An arginine projects from a loop of the target, a helix-turn-helix transcriptional regulator from Burkholderiaceae, beside a stretch of hydrophobic side chains. A helical minibinder of 92 residues is modelled against this surface. Structures and effects on binding are all computed, not measured, and may be mistaken.

Target sequence: MPEIANTAKSGTPDVDPIFLAHEVCQMLKIGKTTLYKLGKSKELQSFRVTARIRAWRLSAIQAYLASKEAQ

Starting binder sequence: SSEDDAIEKFAEALANHPGKTKKIFDAIEEAAKQTGNKEAAKDLKEVVEFVVKAFPGSGLKKFAKRLVKALIKEQGGALEVLKQALDYIKKL

Computed backbone of the complex, before any changes:
């Protein structure tokens, strides 16, 4: 999704792009059940765009990966 | 597909009228009344609010399509609200 990341970087507020659940699953090679469990354990933080849609910031994904590298 | 055409037209309307978000919100509210899908309409309005705040520039249409498609997948009534809202946008 490089175009979306470029657009987010060129937008007014933020260089920390967001990803949707299926994109995070592809990036981390995990299933949706595991993804949501990581949110409940606070290992991989998300936020809601709506009541139905969660999103993850790149910085949150990077923090999770860094924590796994420390293990 | 009919779903993809509706998503494209809604995102295009949003991208081509950035100063008319109120018109789009009014159309969604009218669609909520006609379809009875108030939860789906609230979710669609929240997607619109997020998209216009996050991408005020040329990437808005692509991002809107992405998030609206995600909403339709998670909220079964959102497609009918979107289609009905498009009808009201054309009348305004």

The arginine, target R52, initially forms a salt bridge with binder D43 and lies against Q75. From the binder's third helix, E46 meets target T50, and F50 covers target I18, F47 and V49. From the fourth, F63, L67 and L71 rest on target I18, L20 and I53, respectively, while R66 pairs with target E23 and K73 sits near the like charge of target K32. Every change below is made in the binder, and each mutant is compared with the baseline, the best design up to that point.

The first mutant, R66Q with L67E, is predicted to impair binding. Previously, R66 paired with target E23 and L67 touched target L20; the mutant has no reliable placement. Removing a salt bridge and putting a carboxylate beside a leucine could each be costly.

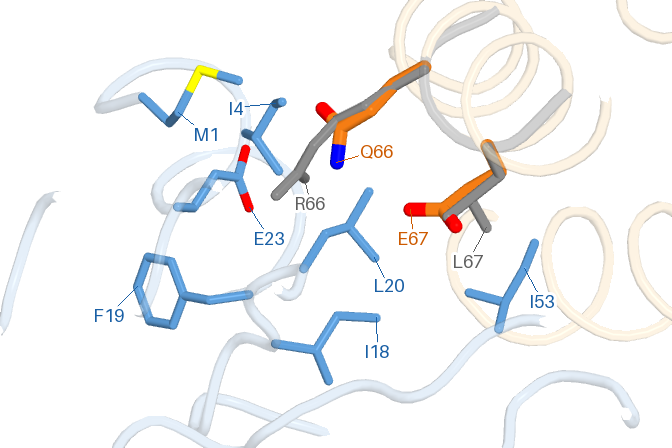
R66Q and L67E laid onto the earlier pose near target I18, L20 and E23, with old side chains in gray, new ones in orange and target residues in blue. Here and below, any dashes link polar atoms that lie close in one sampled model; the description keeps to bonds found in a majority of the models.

G59V with L67F performs about as well as the baseline in silico and is not retained. Loop residue G59 has no stable contact to lose, and phenylalanine preserves the hydrophobic character that L67 presents to target L20. The pose is uncertain, however, so the fit of the ring is unknown.

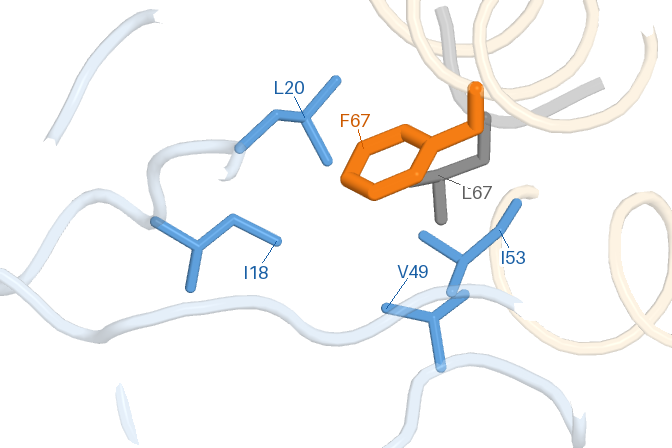
L67F with target I18, L20, V49 and I53.

Combining F63T and L71F is predicted to improve binding, and this mutant becomes the baseline. The smaller threonine still contacts target I18, while F71 only grazes target I53, which the leucine met more fully. Elsewhere, binder E39 gains a salt bridge to target R52, D43 reaches target T50 and L67 reaches target I18. Less bulk at 63 may let the helices settle differently, although neither change is isolated.

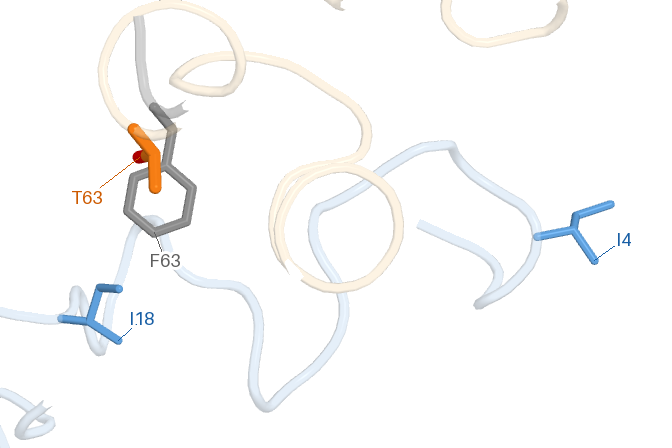
F63T with target I4 and I18.

F71L with E74A underperforms in silico. Leucine regains fuller contact with target I53, and alanine lies against target R52, which E74 only brushed. Binder A70, however, loses its contact with target I53, so closer contacts at the changed positions need not make a better interface overall.

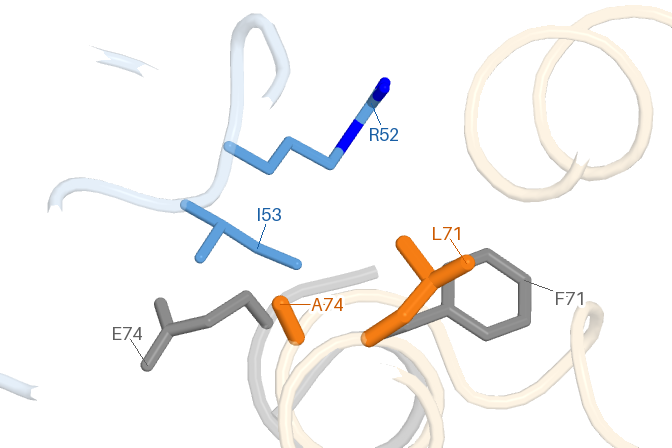
F71L and E74A with target R52 and I53.

T63W and A70I together are predicted to impair binding severely. In the baseline, these small residues fit against target I18 and I53, respectively; with both enlarged, no dependable pose emerges. Crowding at either site is a plausible cause.

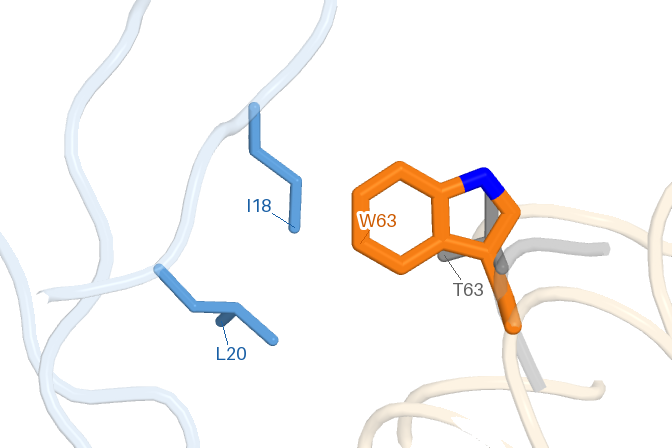
T63W with target I18 and L20.

The mutant carrying R66Q and E74Q outperforms the baseline by a wide margin in silico and replaces it. Q66 keeps the arginine's hydrogen bond to the backbone of target I18, exchanges the salt bridge with target E23 for a hydrogen bond, and nestles against target I18 and L20. A shorter, neutral amide seems suited to this partly hydrophobic spot. Q74 makes fuller contact with target R52 than glutamate did, and binder F55 and S58 gain contacts with target D16 and P13, respectively. Credit cannot be divided, but the result casts suspicion on L67E in the first mutant, albeit in a different background.

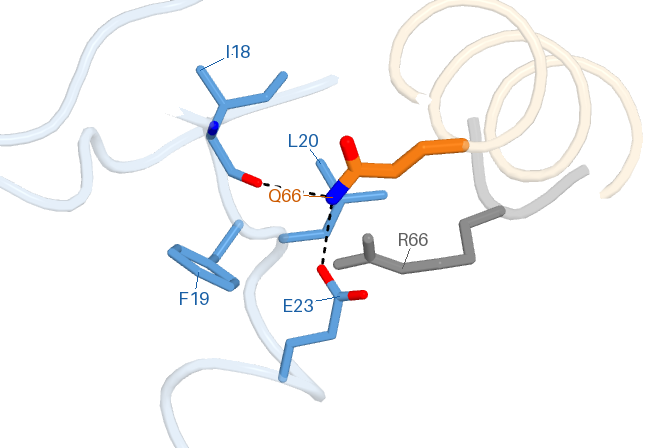
R66Q with target I18, F19, L20 and E23.

With I24V and E39D, predicted binding is essentially unchanged, and the baseline stands. Position 24, in the second helix, has no lasting target contact in either form. The shorter aspartate gives up the contact and salt bridge of E39 with target R52, and binder S58 leaves target P13. That salt bridge may be dispensable, perhaps because binder D43 also pairs with the arginine.

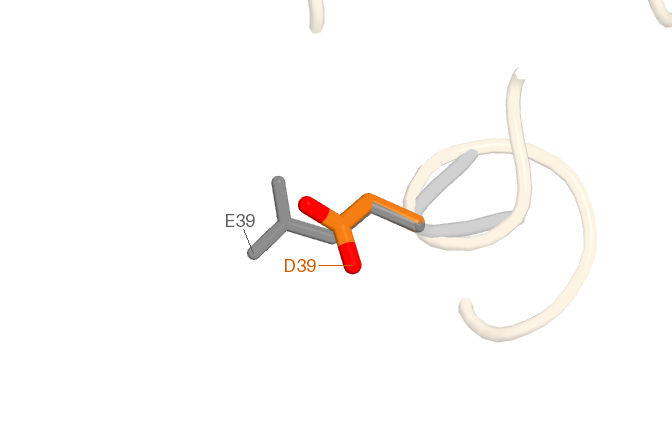
E39D, with the old binder laid onto the new pose and no target residue close enough to be drawn.

A large impairment of binding is predicted for F50M with S58Y. Methionine still touches target F47 and V49 but misses I18, and tyrosine fails to keep the serine's contact with target P13. Binder Q66 also loses its contact and backbone hydrogen bond with target I18, while E46 gains contact with target T50. The broad ring of F50 may help hold the binder around I18.

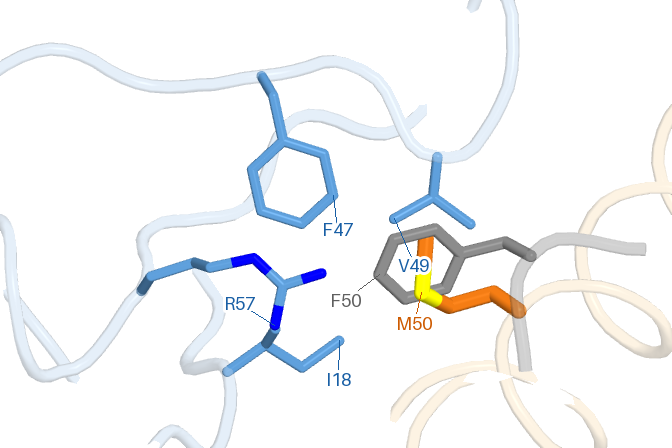
F50M with target I18, F47, V49 and R57.

A54D with K62Y neither outperforms nor underperforms in silico, and is set aside. At the end of the third helix, aspartate turns a glancing contact with target R57 into a salt bridge. Tyrosine loses the lysine's faint contact with target D14, and binder S58 leaves target P13. The gain may be offset by these losses, or an exposed ion pair may simply add little.

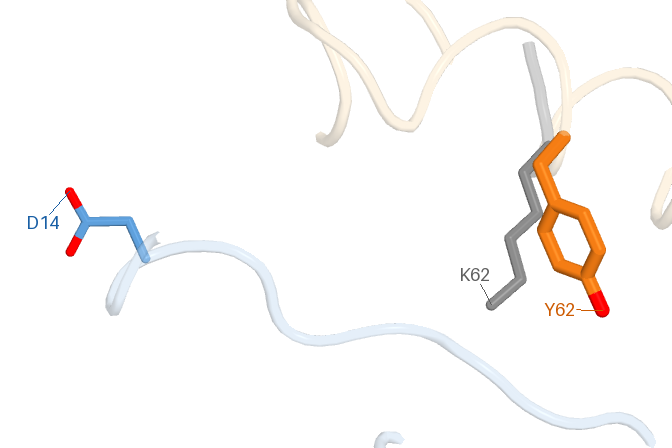
K62Y with target D14.

L67A with Q75E is predicted to impair binding greatly. The baseline places L67 against target I18 and V49, and loop residue Q75 against target R52, whereas the mutant cannot be positioned with confidence. Alanine would leave a hydrophobic gap, and any attraction between glutamate and arginine appears not to compensate.

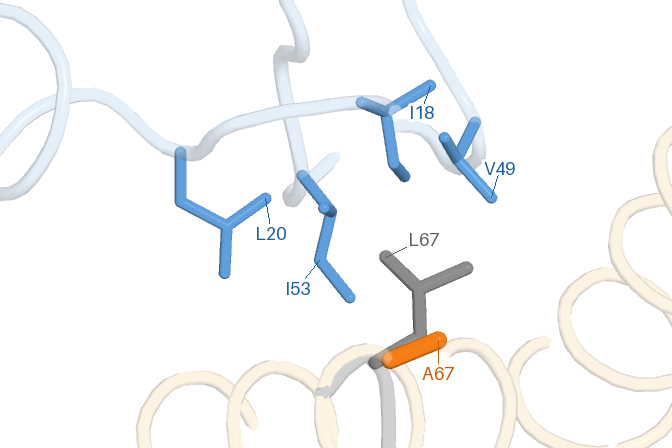
L67A laid onto the earlier pose, with target I18, L20, V49 and I53.

Changing the same positions to L67I and Q75M underperforms badly in silico, also without a trustworthy pose. Isoleucine is as hydrophobic as leucine but branches nearer the backbone, which may spoil the fit to target I18 and V49. Since both mutants also remove the glutamine beside target R52, either position could be responsible.

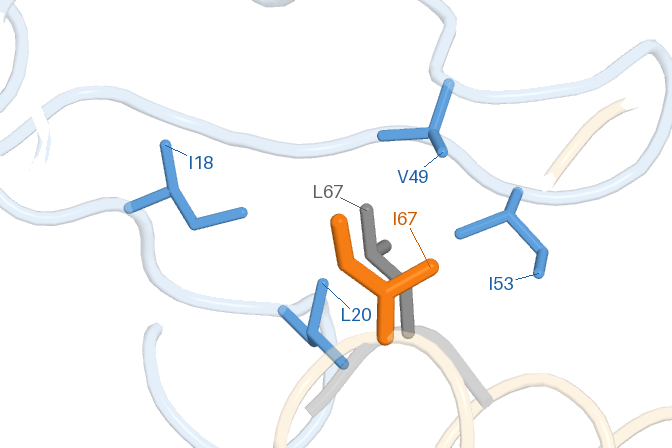
L67I with target I18, L20, V49 and I53.

For V47L with A54L, binding is predicted to be much impaired. V47 skims target V49, T50 and I53; leucine no longer reaches I53, and L54 brushes target G11 instead of R57. The binder shifts, so that its E46 gains contact with target T50 and a hydrogen bond to the backbone of target A51, but its F55 and S58 leave target D16, P17 and P13. Extra bulk on the third helix probably displaces the adjoining loop.

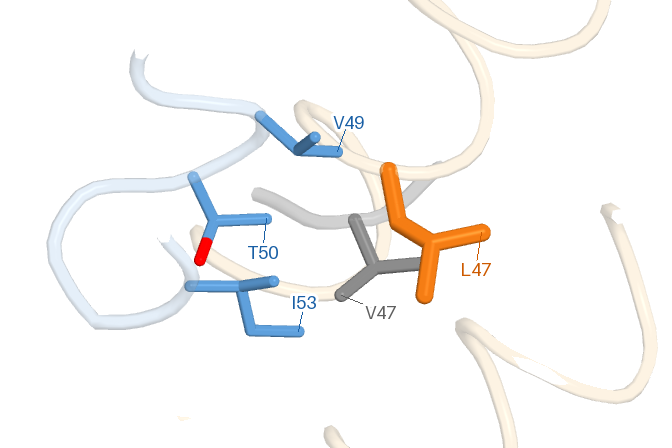
V47L with target V49, T50 and I53.

E39I with F50L falls far short of the baseline in silico, and its pose is unresolved. The changes remove the glutamate paired with target R52 and the ring spanning target I18, F47 and V49. Because the E39D mutant tolerates losing that salt bridge, F50L is the likelier cause.

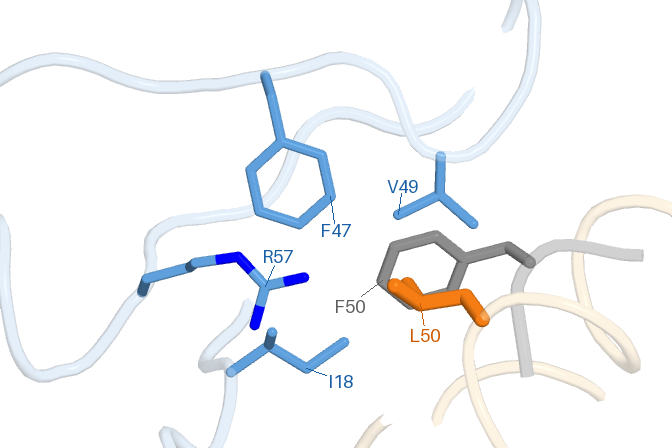
F50L with target I18, F47, V49 and R57.

F50I with S58T is predicted to impair binding sharply. The baseline contacts of F50 with the hydrophobic patch and of S58 with target P13 give way to an uncertain placement. Methionine, leucine and isoleucine at 50 thus all accompany large losses, suggesting a need for the flat aromatic ring, though each comes with another change.

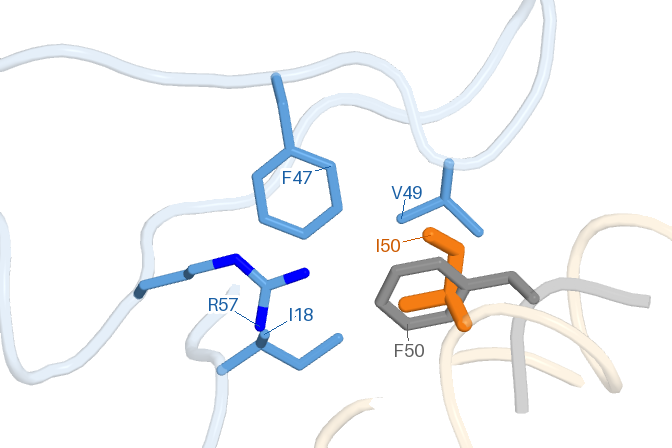
F50I with target I18, F47, V49 and R57.

In silico, F55H with Q66E underperforms heavily. F55 lies along target D14, D16 and P17, whereas histidine keeps only a slight contact with D14. E66 still touches target L20 and gains a hydrogen bond to target H22, but it loses target I18 and brings a negative charge against target E23, where repulsion is likely. Binder E39 and S58 also lose close contact with target R52 and P13, while E46 gains target T50.

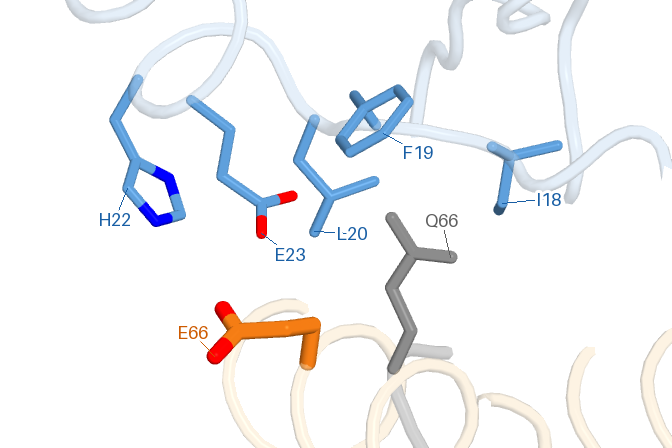
Q66E with target I18, F19, L20, H22 and E23.

D43G with V47Y is predicted to cause a major impairment of binding and yields no credible pose. Glycine removes the side chain that touches target T50 and pairs with target R52, and it may destabilize the third helix. Tyrosine, like leucine before it, may be too large for the valine's place beside target V49, T50 and I53.

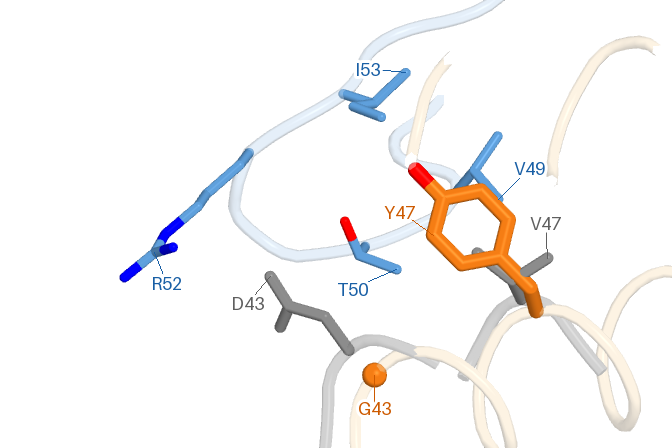
V47Y and D43G with target V49, T50, R52 and I53.

The F55V and F71L mutant underperforms in silico. Valine has no persistent contact with the target loop that F55 covers, and L71, like F71, only grazes target I53. Binder E39, S58 and A70 lose close contact with target R52, P13 and I53, respectively. Both mutants containing F71L lose this A70 contact, so the ring may help position the fourth helix indirectly.

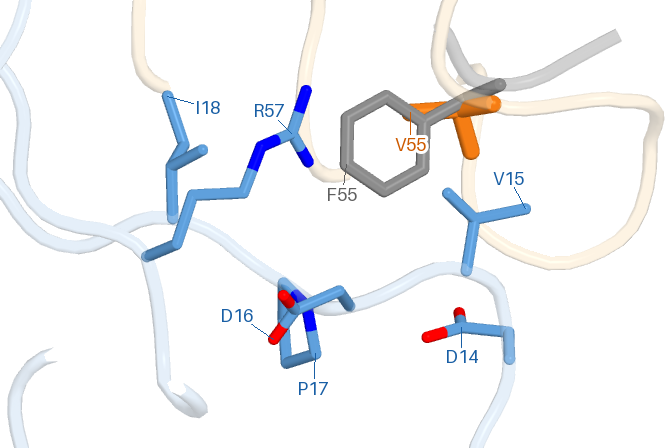
F55V with target D14, D16, P17, I18 and R57.

T63V with Q66E is predicted to impair binding profoundly, leaving the pose undetermined. In the baseline both positions meet target I18. Valine resembles threonine in shape but lacks its hydroxyl, while glutamate cannot donate the amide's hydrogen bonds and would again approach target E23. The recurrence of a large loss points toward Q66E without clearing T63V.

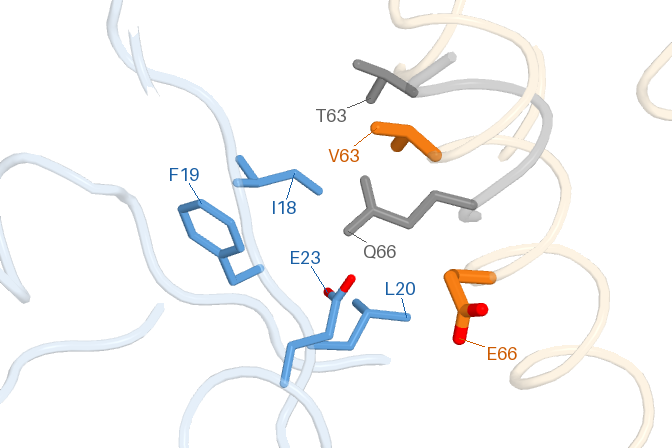
Q66E and T63V with target I18, F19, L20 and E23.

The best design overall carries F63T, R66Q, L71F and E74Q. It far outperforms the starting binder in silico, and its interface is modelled with confidence.

Final binder sequence: SSEDDAIEKFAEALANHPGKTKKIFDAIEEAAKQTGNKEAAKDLKEVVEFVVKAFPGSGLKKTAKQLVKAFIKQQGGALEVLKQALDYIKKL

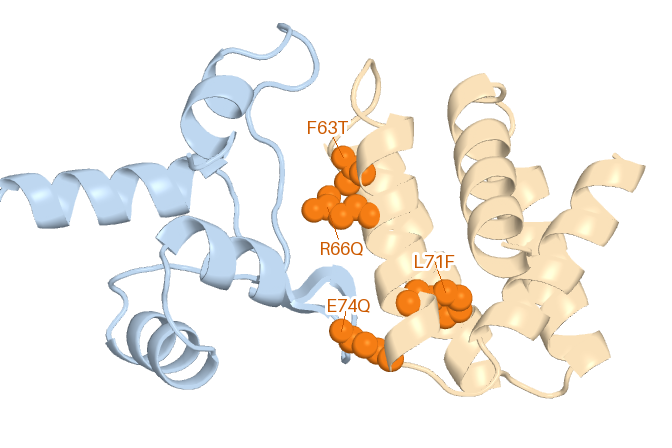
The final complex, with the target in pale blue, the binder in pale orange and side chains that differ from the start as orange spheres.

Although every change is tested as part of a pair, the predictions favor an interface built around target I18, F47 and V49, with phenylalanine at binder position 50, leucine at 67 and a small threonine at 63. They favor a neutral amide at 66 that can hydrogen bond to the target's I18 backbone and E23, and phenylalanine at 55 along the target loop from D14 to P17. Near target I53, the preferred binder combination is a small A70 with an aromatic F71. Target R52 is best served by binder D43, Q74 and Q75, while additional salt bridges from positions 39 and 54 appear optional. The predictions disfavor negative charge at 66 or 67, aliphatic replacements at 50, and bulky side chains at 47, 63 or 70.